Student: The target is an acetyltransferase from Lactobacillales: MSNYKNRQLLNEINSSNIEQSEKNQKIKELLNVNENLYVTIESPFYFDCGTNIHFSGFFHANMNCTFLDYGDIFFGKNVILGPGVSIYTVNHSLEPAKRFSLEAGTVTIGDNVWIGGSSVINPGITVGNNSVIASGSVVTKSVPENVLVGGNPAKIIKIL

The starting design is a 63-residue minibinder: SEEAEIIRATLRELMALRNRIRENYGSDDDDDDDDDDDEEYEEGMEFIANMFKAIEAVLEELA

In silico complex, binder last:
């Protein structure tokens, strides 16, 4: 299915006046999520492609999340996102001669991760297992396992 | 402190999220026999509870 058709279907889901459980079933179908996985994404939400977001288990995202999935986004099991979280896998090149080219950077979110609301995950970032991104954080460097990070740019606040 | 306030905000969001997940799933009155994902849901809810305790402990150390 073309990216344009996927975004049309997304817009229909986001604007529909149907129950959340029914929306969620349509969302899982749109994103080709394995039916056996407990995956919930509250609408509205946004993506570039809709084909490059991968789930491994329990997942819940609150409303207004954005997944720029030109590159791949991998979620481990037991991942929860607060409202308005943005995960970016694409940038324009920093080299002026390549400015109009897109560069993809895979984002990998490990197991047992909480990403607080209004946080931003930049391209190419790995968030290690059992880590927490405090609300309002901008993650510019990969996050090791078992830490709480926060701020813009995000820094380790505590080892968990 | 500034860190403590960030952590308090994060805890409030986690609590609200836990409540929303329970409201969306935990009703036995749905008459939905889709029991196959109950174990995954329960594991997810246990994860959320453990995360809440861990973050709460951090907040107590900063206070």
């Amino acid at each position: 299915m073309s990216n344009y058709k996927n975004r049309q279907l997304l817009n229909e889901i986001n604007s529909s006046n149907i129950e959340q459980s029914e929306k969620n079933q349509k969302i899982k179908e749109l994103l080709n999520v394995n039916e056996n996985l407990y995956v919930t994404i509250e609408s509205p939400f946004y993506f570039d492609c809709g084909t490059n977001i991968h789930f491994s288990g329990f997942f819940h995202a609150n409303m207004n999340c954005t997944f720029l999935d030109y590159g791949d986004i991998f979620f481990g099991k037991n991942v929860i996102l607060g409202p308005g979280v943005s995960i970016y896998t694409v940038n324009h090149s920093l080299e002026p001669a390549k400015r109009f080219s897109l560069e993809a950077g895979t984002v990998t979110i490990g197991d047992n991760v909480w990403i607080g609301g209004s946080s931003v995950i930049n391209p190419g970032i790995t968030v290690g297992n059992n880590s927490v991104i405090a609300s309002g954080s901008v993650v510019t460097k990969s996050v090791p396992e078992n830490v709480l990070v926060g701020g813009n740019p995000a820094k380790i606040i505590k080892i968990l | 402190s500034e860190e403590a306030e960030i952590i308090r905000a994060t805890l409030r969001e986690l609590m609200a999220l836990r409540n929303r997940i329970r409201e969306n799933y935990g009703s036995d009155d749905d008459d939905d026999d889709d029991d196959d994902d109950d174990e995954e849901y329960e594991e997810g809810m246990e994860f959320i509870a453990n995360m809440f305790k861990a973050i709460e402990a951090v907040l107590e150390e900063l206070a």

How does it sit?

Tutor: Two helices lie across the target's strands and loops. The first meets target His60 and Trp114, while the second runs from target Tyr38, past Phe58 and Ile80, to Lys158. All the structures and binding effects here are predicted, not measured.

Student: How does mutating the binder's leucine 14 to phenylalanine rank?

Tutor: Level with the starting design, our reference, in predicted binding. Both side chains rest against target Trp114 from the first helix, so the ring finds no new partner.

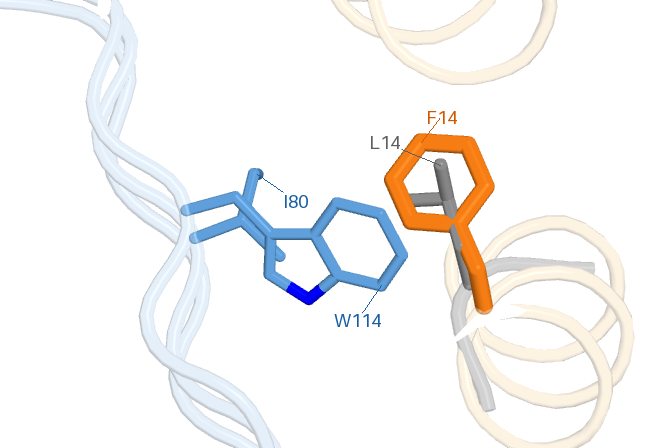
Leucine 14 to phenylalanine near target Ile80 and Trp114, with the old side chain gray, the new one orange and target residues blue. Only one of the repeated predictions is pictured each time, with dashes for its possible hydrogen bonds; the text counts only contacts that most of the models share.

Student: Does leucine 14 to aspartate improve the fit?

Tutor: No, predicted binding is about the same. Position 14 lets go of target Trp114, but binder Phe52 picks it up, which may compensate.

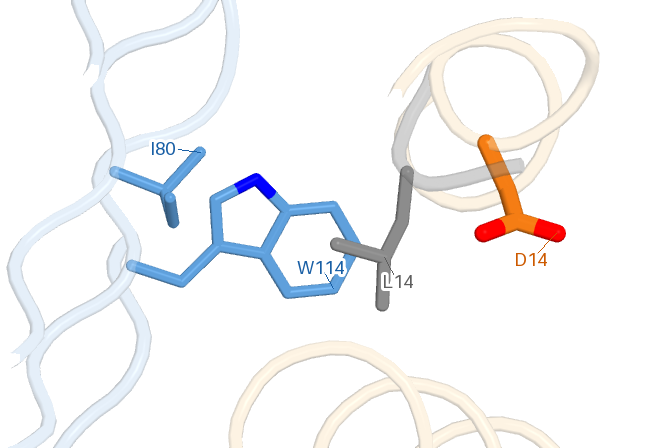
Leucine 14 to aspartate near target Ile80 and Trp114.

Student: Weaker or stronger with glutamate 40 to glutamine?

Tutor: Stronger, as modelled, so this becomes the reference. On the second helix, glutamate hydrogen-bonds to the backbone of target Tyr38 and Phe58; glutamine bonds to that of Asn36 and Tyr38. A neutral amide, able to donate as well as accept, probably suits this loop better than a charge.

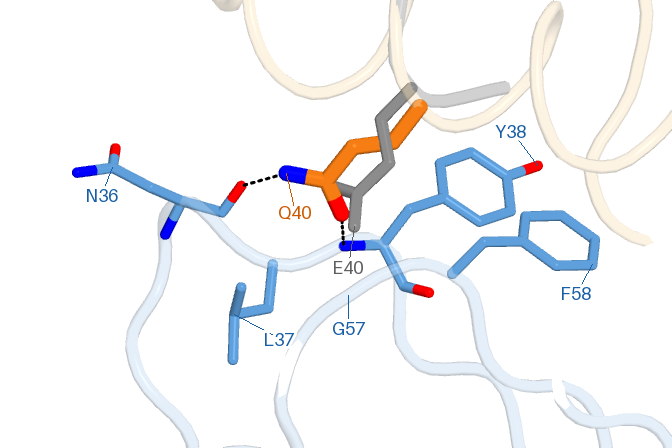
Glutamate 40 to glutamine near target Asn36, Tyr38 and Phe58.

Student: Would glutamate 13 to leucine, glutamine 40 to tyrosine and glutamate 61 to tyrosine help?

Tutor: No, they should hinder binding badly, and no reliable pose emerges. They remove side chains that bond to target Gly117 and Ser135, the Asn36 loop, and Lys158, respectively. Any of those losses could matter.

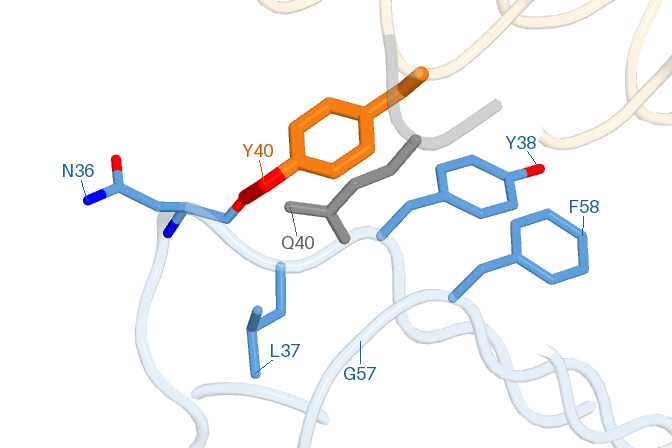
Glutamine 40 to tyrosine near target Asn36, Leu37 and Tyr38.

Student: Where do glutamine 40 to histidine and leucine 62 to alanine rank?

Tutor: Level with the reference, by prediction. Histidine keeps the backbone bond to target Asn36 but not Tyr38, and position 62 stays marginal. Binder Thr10 loses its contacts while Glu3 and Ile6 reach target Ile157, perhaps an even trade.

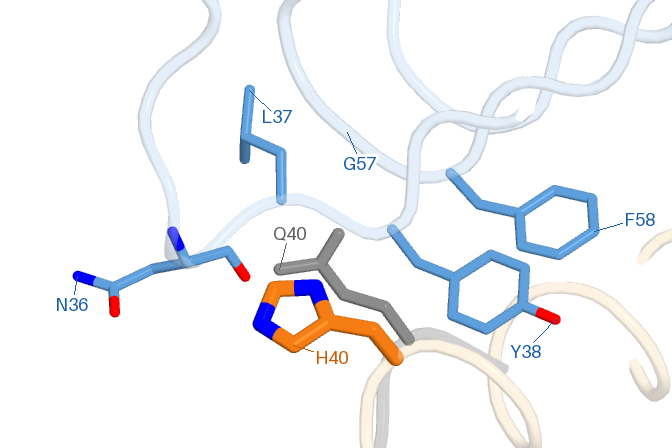
Glutamine 40 to histidine near target Asn36 and Tyr38.

Student: Does asparagine 24 to lysine improve complementarity?

Tutor: No, computed binding hardly changes. This first-helix position swaps a hydrogen bond with target Glu42 for a salt bridge, but loses its contact with target Gln20.

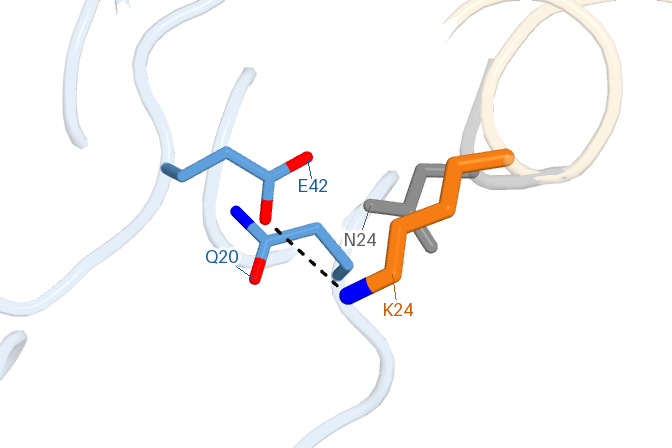
Asparagine 24 to lysine near target Gln20 and Glu42.

Student: Weaker or stronger with aspartate 36 to asparagine?

Tutor: Neither, in the prediction. The aspartate, early in the second helix, has no lasting contact, and asparagine only grazes the target's own Asn36.

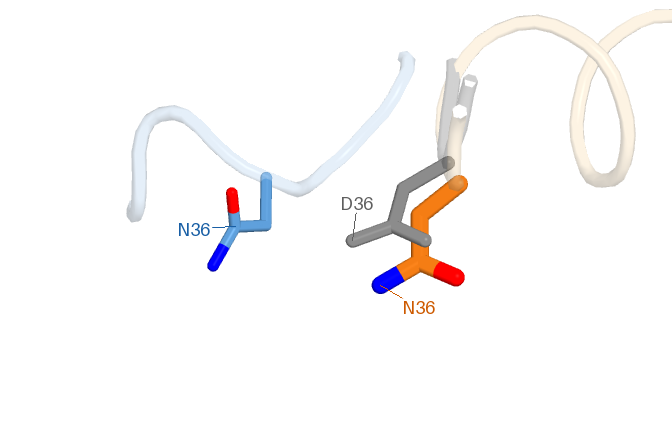
Binder aspartate 36 to asparagine near target Asn36.

Student: Would you expect isoleucine 21 to asparagine to help?

Tutor: No, it should hinder engagement. Isoleucine presses against target His60, which asparagine scarcely reaches, and binder Tyr25 loses that residue too. A shorter, polar side chain probably covers the ring poorly.

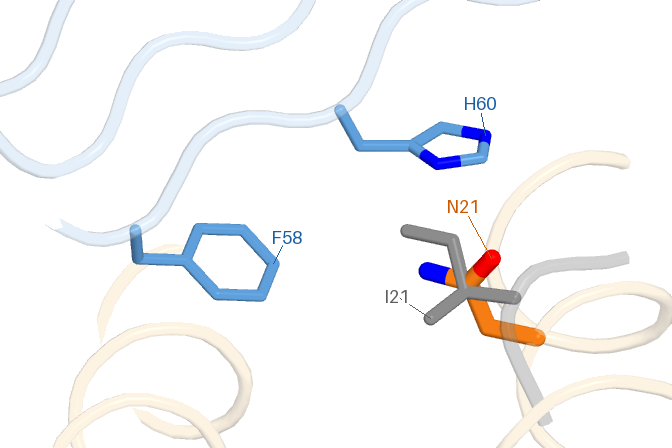
Isoleucine 21 to asparagine near target Phe58 and His60.

Student: How do glutamate 13 to tyrosine, glutamate 43 to threonine and methionine 51 to isoleucine rank?

Tutor: They are predicted to match the reference. Tyr13 trades bonds to target Gly117 and Ser135 for one to Asn62. Thr43 gives up a salt bridge with target Lys77, while Ile51 keeps target Val132 and adds Trp114. Gains may offset losses.

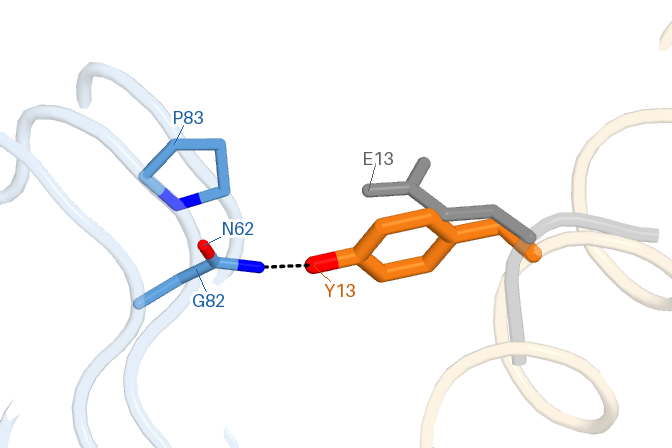
Glutamate 13 to tyrosine near target Asn62 and Pro83, with the old binder laid onto the new pose.

Student: Does leucine 17 to phenylalanine make a better fit?

Tutor: No, modelled binding stays about level. The ring keeps leucine's contacts with target His60 and Ile80 but drops Asn62. Either hydrophobic residue seems to serve.

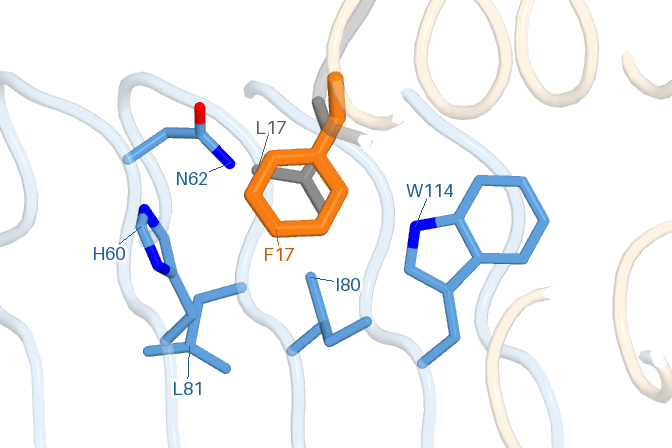
Leucine 17 to phenylalanine near target His60, Asn62 and Ile80.

Student: Weaker or stronger with aspartate 34 to lysine, glutamine 40 to methionine and valine 58 to phenylalanine?

Tutor: Weaker, by prediction. Position 34, in the binder's loop, makes no lasting contact either way, and binder Phe58 adds target Leu148 and Ile157. Met40 fits against the target's Tyr38 loop but loses glutamine's backbone bonds, a plausible cause that this trial cannot isolate.

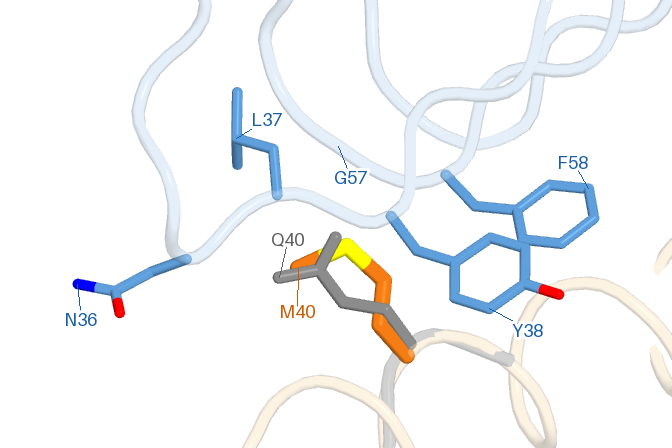
Glutamine 40 to methionine near target Asn36, Tyr38 and Phe58.

Student: Would isoleucine 21 to methionine, glycine 44 to serine and glutamate 61 to glutamine help?

Tutor: No, binding is expected to be far worse, with no dependable pose. In the reference, Ile21 meets target His60, Gly44 lies close to target Phe58, and Glu61 pairs with target Lys158. Altered packing or the missing charge could be responsible.

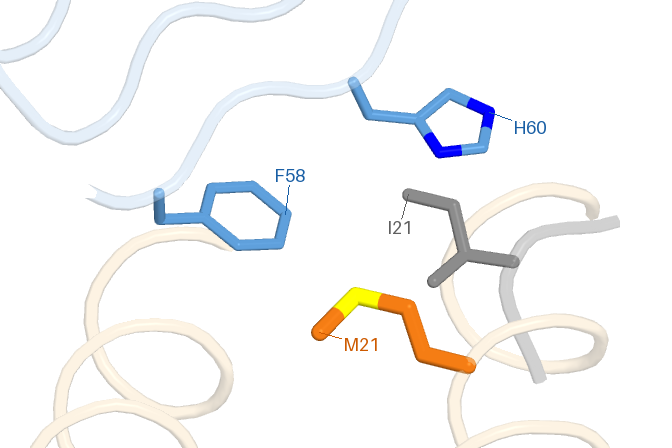
Isoleucine 21 to methionine near target Phe58 and His60.

Student: How do glycine 44 to alanine and leucine 62 to valine rank?

Tutor: Far above the reference in predicted binding, and both carry forward. Glycine only brushes target Phe58, whereas alanine's methyl settles against it and may also steady the second helix. Val62 loses leucine's faint contact with target Ile157. The contacts point toward alanine, but neither mutation is tried alone.

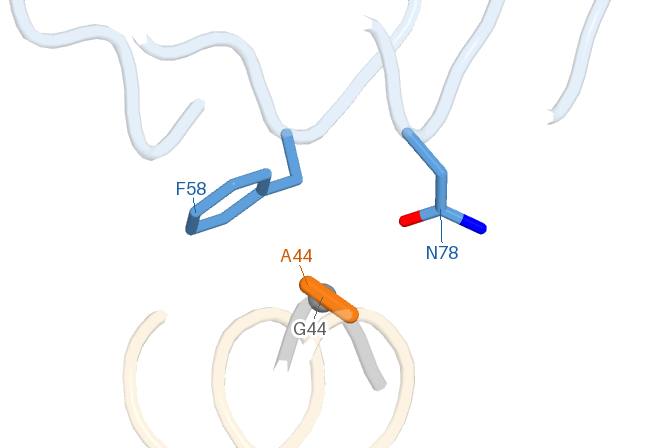
Glycine 44 to alanine near target Phe58 and Asn78.

Student: Do isoleucine 21 to valine and alanine 44 to aspartate improve complementarity?

Tutor: No, predicted binding worsens sharply, and the pose becomes uncertain. Both original residues touch target Phe58. Valine shortens one contact and aspartate brings charge to the other, so either could spoil this hydrophobic patch.

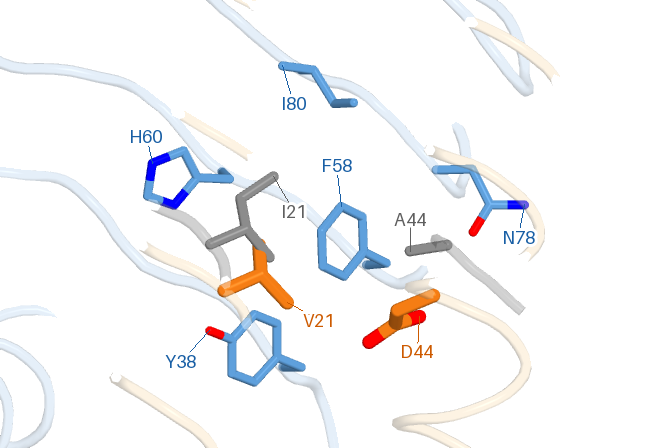
Isoleucine 21 to valine and alanine 44 to aspartate near target Phe58 and His60.

Student: Weaker or stronger with glutamate 3 to leucine, isoleucine 21 to leucine and alanine 44 to glutamine?

Tutor: Much weaker, as computed, without a trustworthy pose. Glu3 only skims target Ile157, so I suspect the two mutations beside target Phe58, where glutamine may be too large.

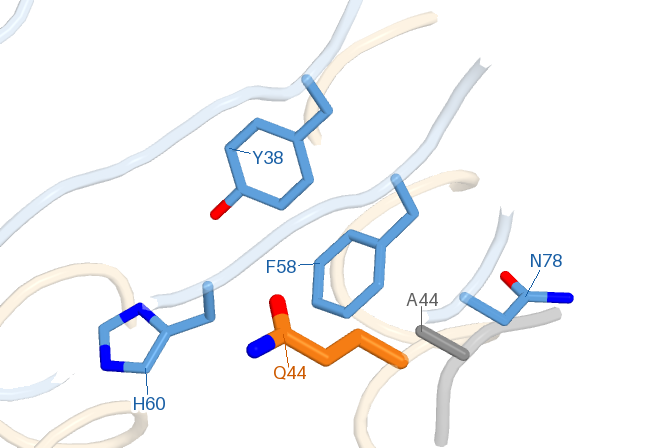
Alanine 44 to glutamine near target Tyr38, Phe58 and Asn78.

Student: Would isoleucine 21 to leucine with glutamate 43 to aspartate help?

Tutor: No, they should hinder engagement greatly. Leu21 keeps target His60 but loses Phe58, and the shorter Asp43 reaches neither target Lys77 nor Asn78. Binding is predicted to survive the earlier trial with Thr43, which hints at position 21, though the two effects aren't separated.

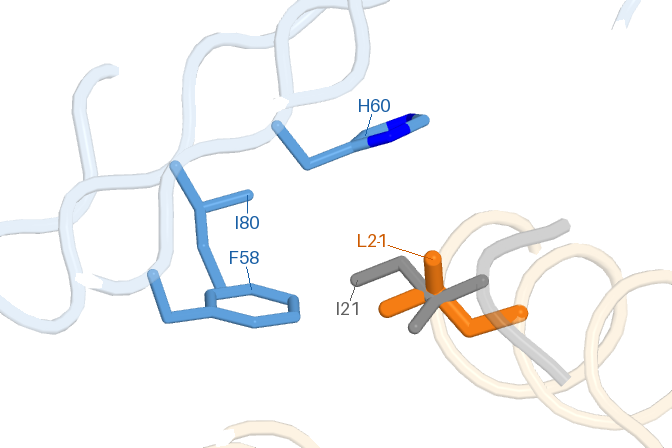
Isoleucine 21 to leucine near target Phe58, His60 and Ile80.

Student: Where do aspartate 28 to glutamate, aspartate 36 to asparagine and aspartate 37 to isoleucine rank?

Tutor: Above the reference in the predictions, so all three are kept. Glu28 now grazes target Tyr38, and binder Asn36 bonds to the backbone of target Asn36. Ile37 replaces an acid against target Tyr38 with a hydrocarbon, which likely suits the ring. The mutation at 36 makes little difference alone on an earlier reference, so credit stays with the group.

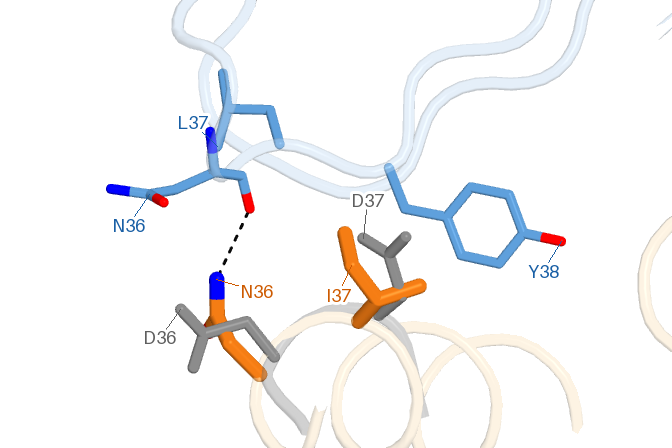
Binder aspartate 37 to isoleucine and aspartate 36 to asparagine near target Asn36, Leu37 and Tyr38.

Student: Which design is best overall?

Tutor: The one carrying Glu28, Asn36, Ile37, Gln40, Ala44 and Val62, with a confidently modelled interface and far better predicted binding than the start: SEEAEIIRATLRELMALRNRIRENYGSEDDDDDDDNIDEQYEEAMEFIANMFKAIEAVLEEVA

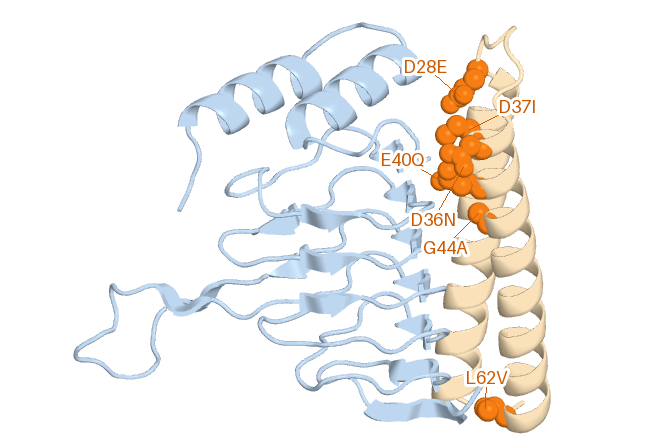
The final complex, with the target pale blue, the binder pale orange and side chains that differ from the start as orange spheres.

Student: What does this target want from a binder?

Tutor: The predictions favor hydrophobic cover over target Phe58, His60 and Ile80, supplied by binder Ile21, Ala44, Leu17, Phe47 and Ile48. At the target's Asn36 to Tyr38 loop, they favor neutral hydrogen-bonding residues, especially Gln40, with Ile37 alongside. The best design also pairs binder Arg20 with target Glu42, and binder Glu61 with target Lys158. Binder positions 14, 17 and 24 tolerate the substitutions tried.

Avoid replacing Ile21, since every variant that does so is predicted to bind worse, although only asparagine is tried alone. On evidence from combined mutations, also avoid polar or larger residues at 44, and methionine or tyrosine at 40.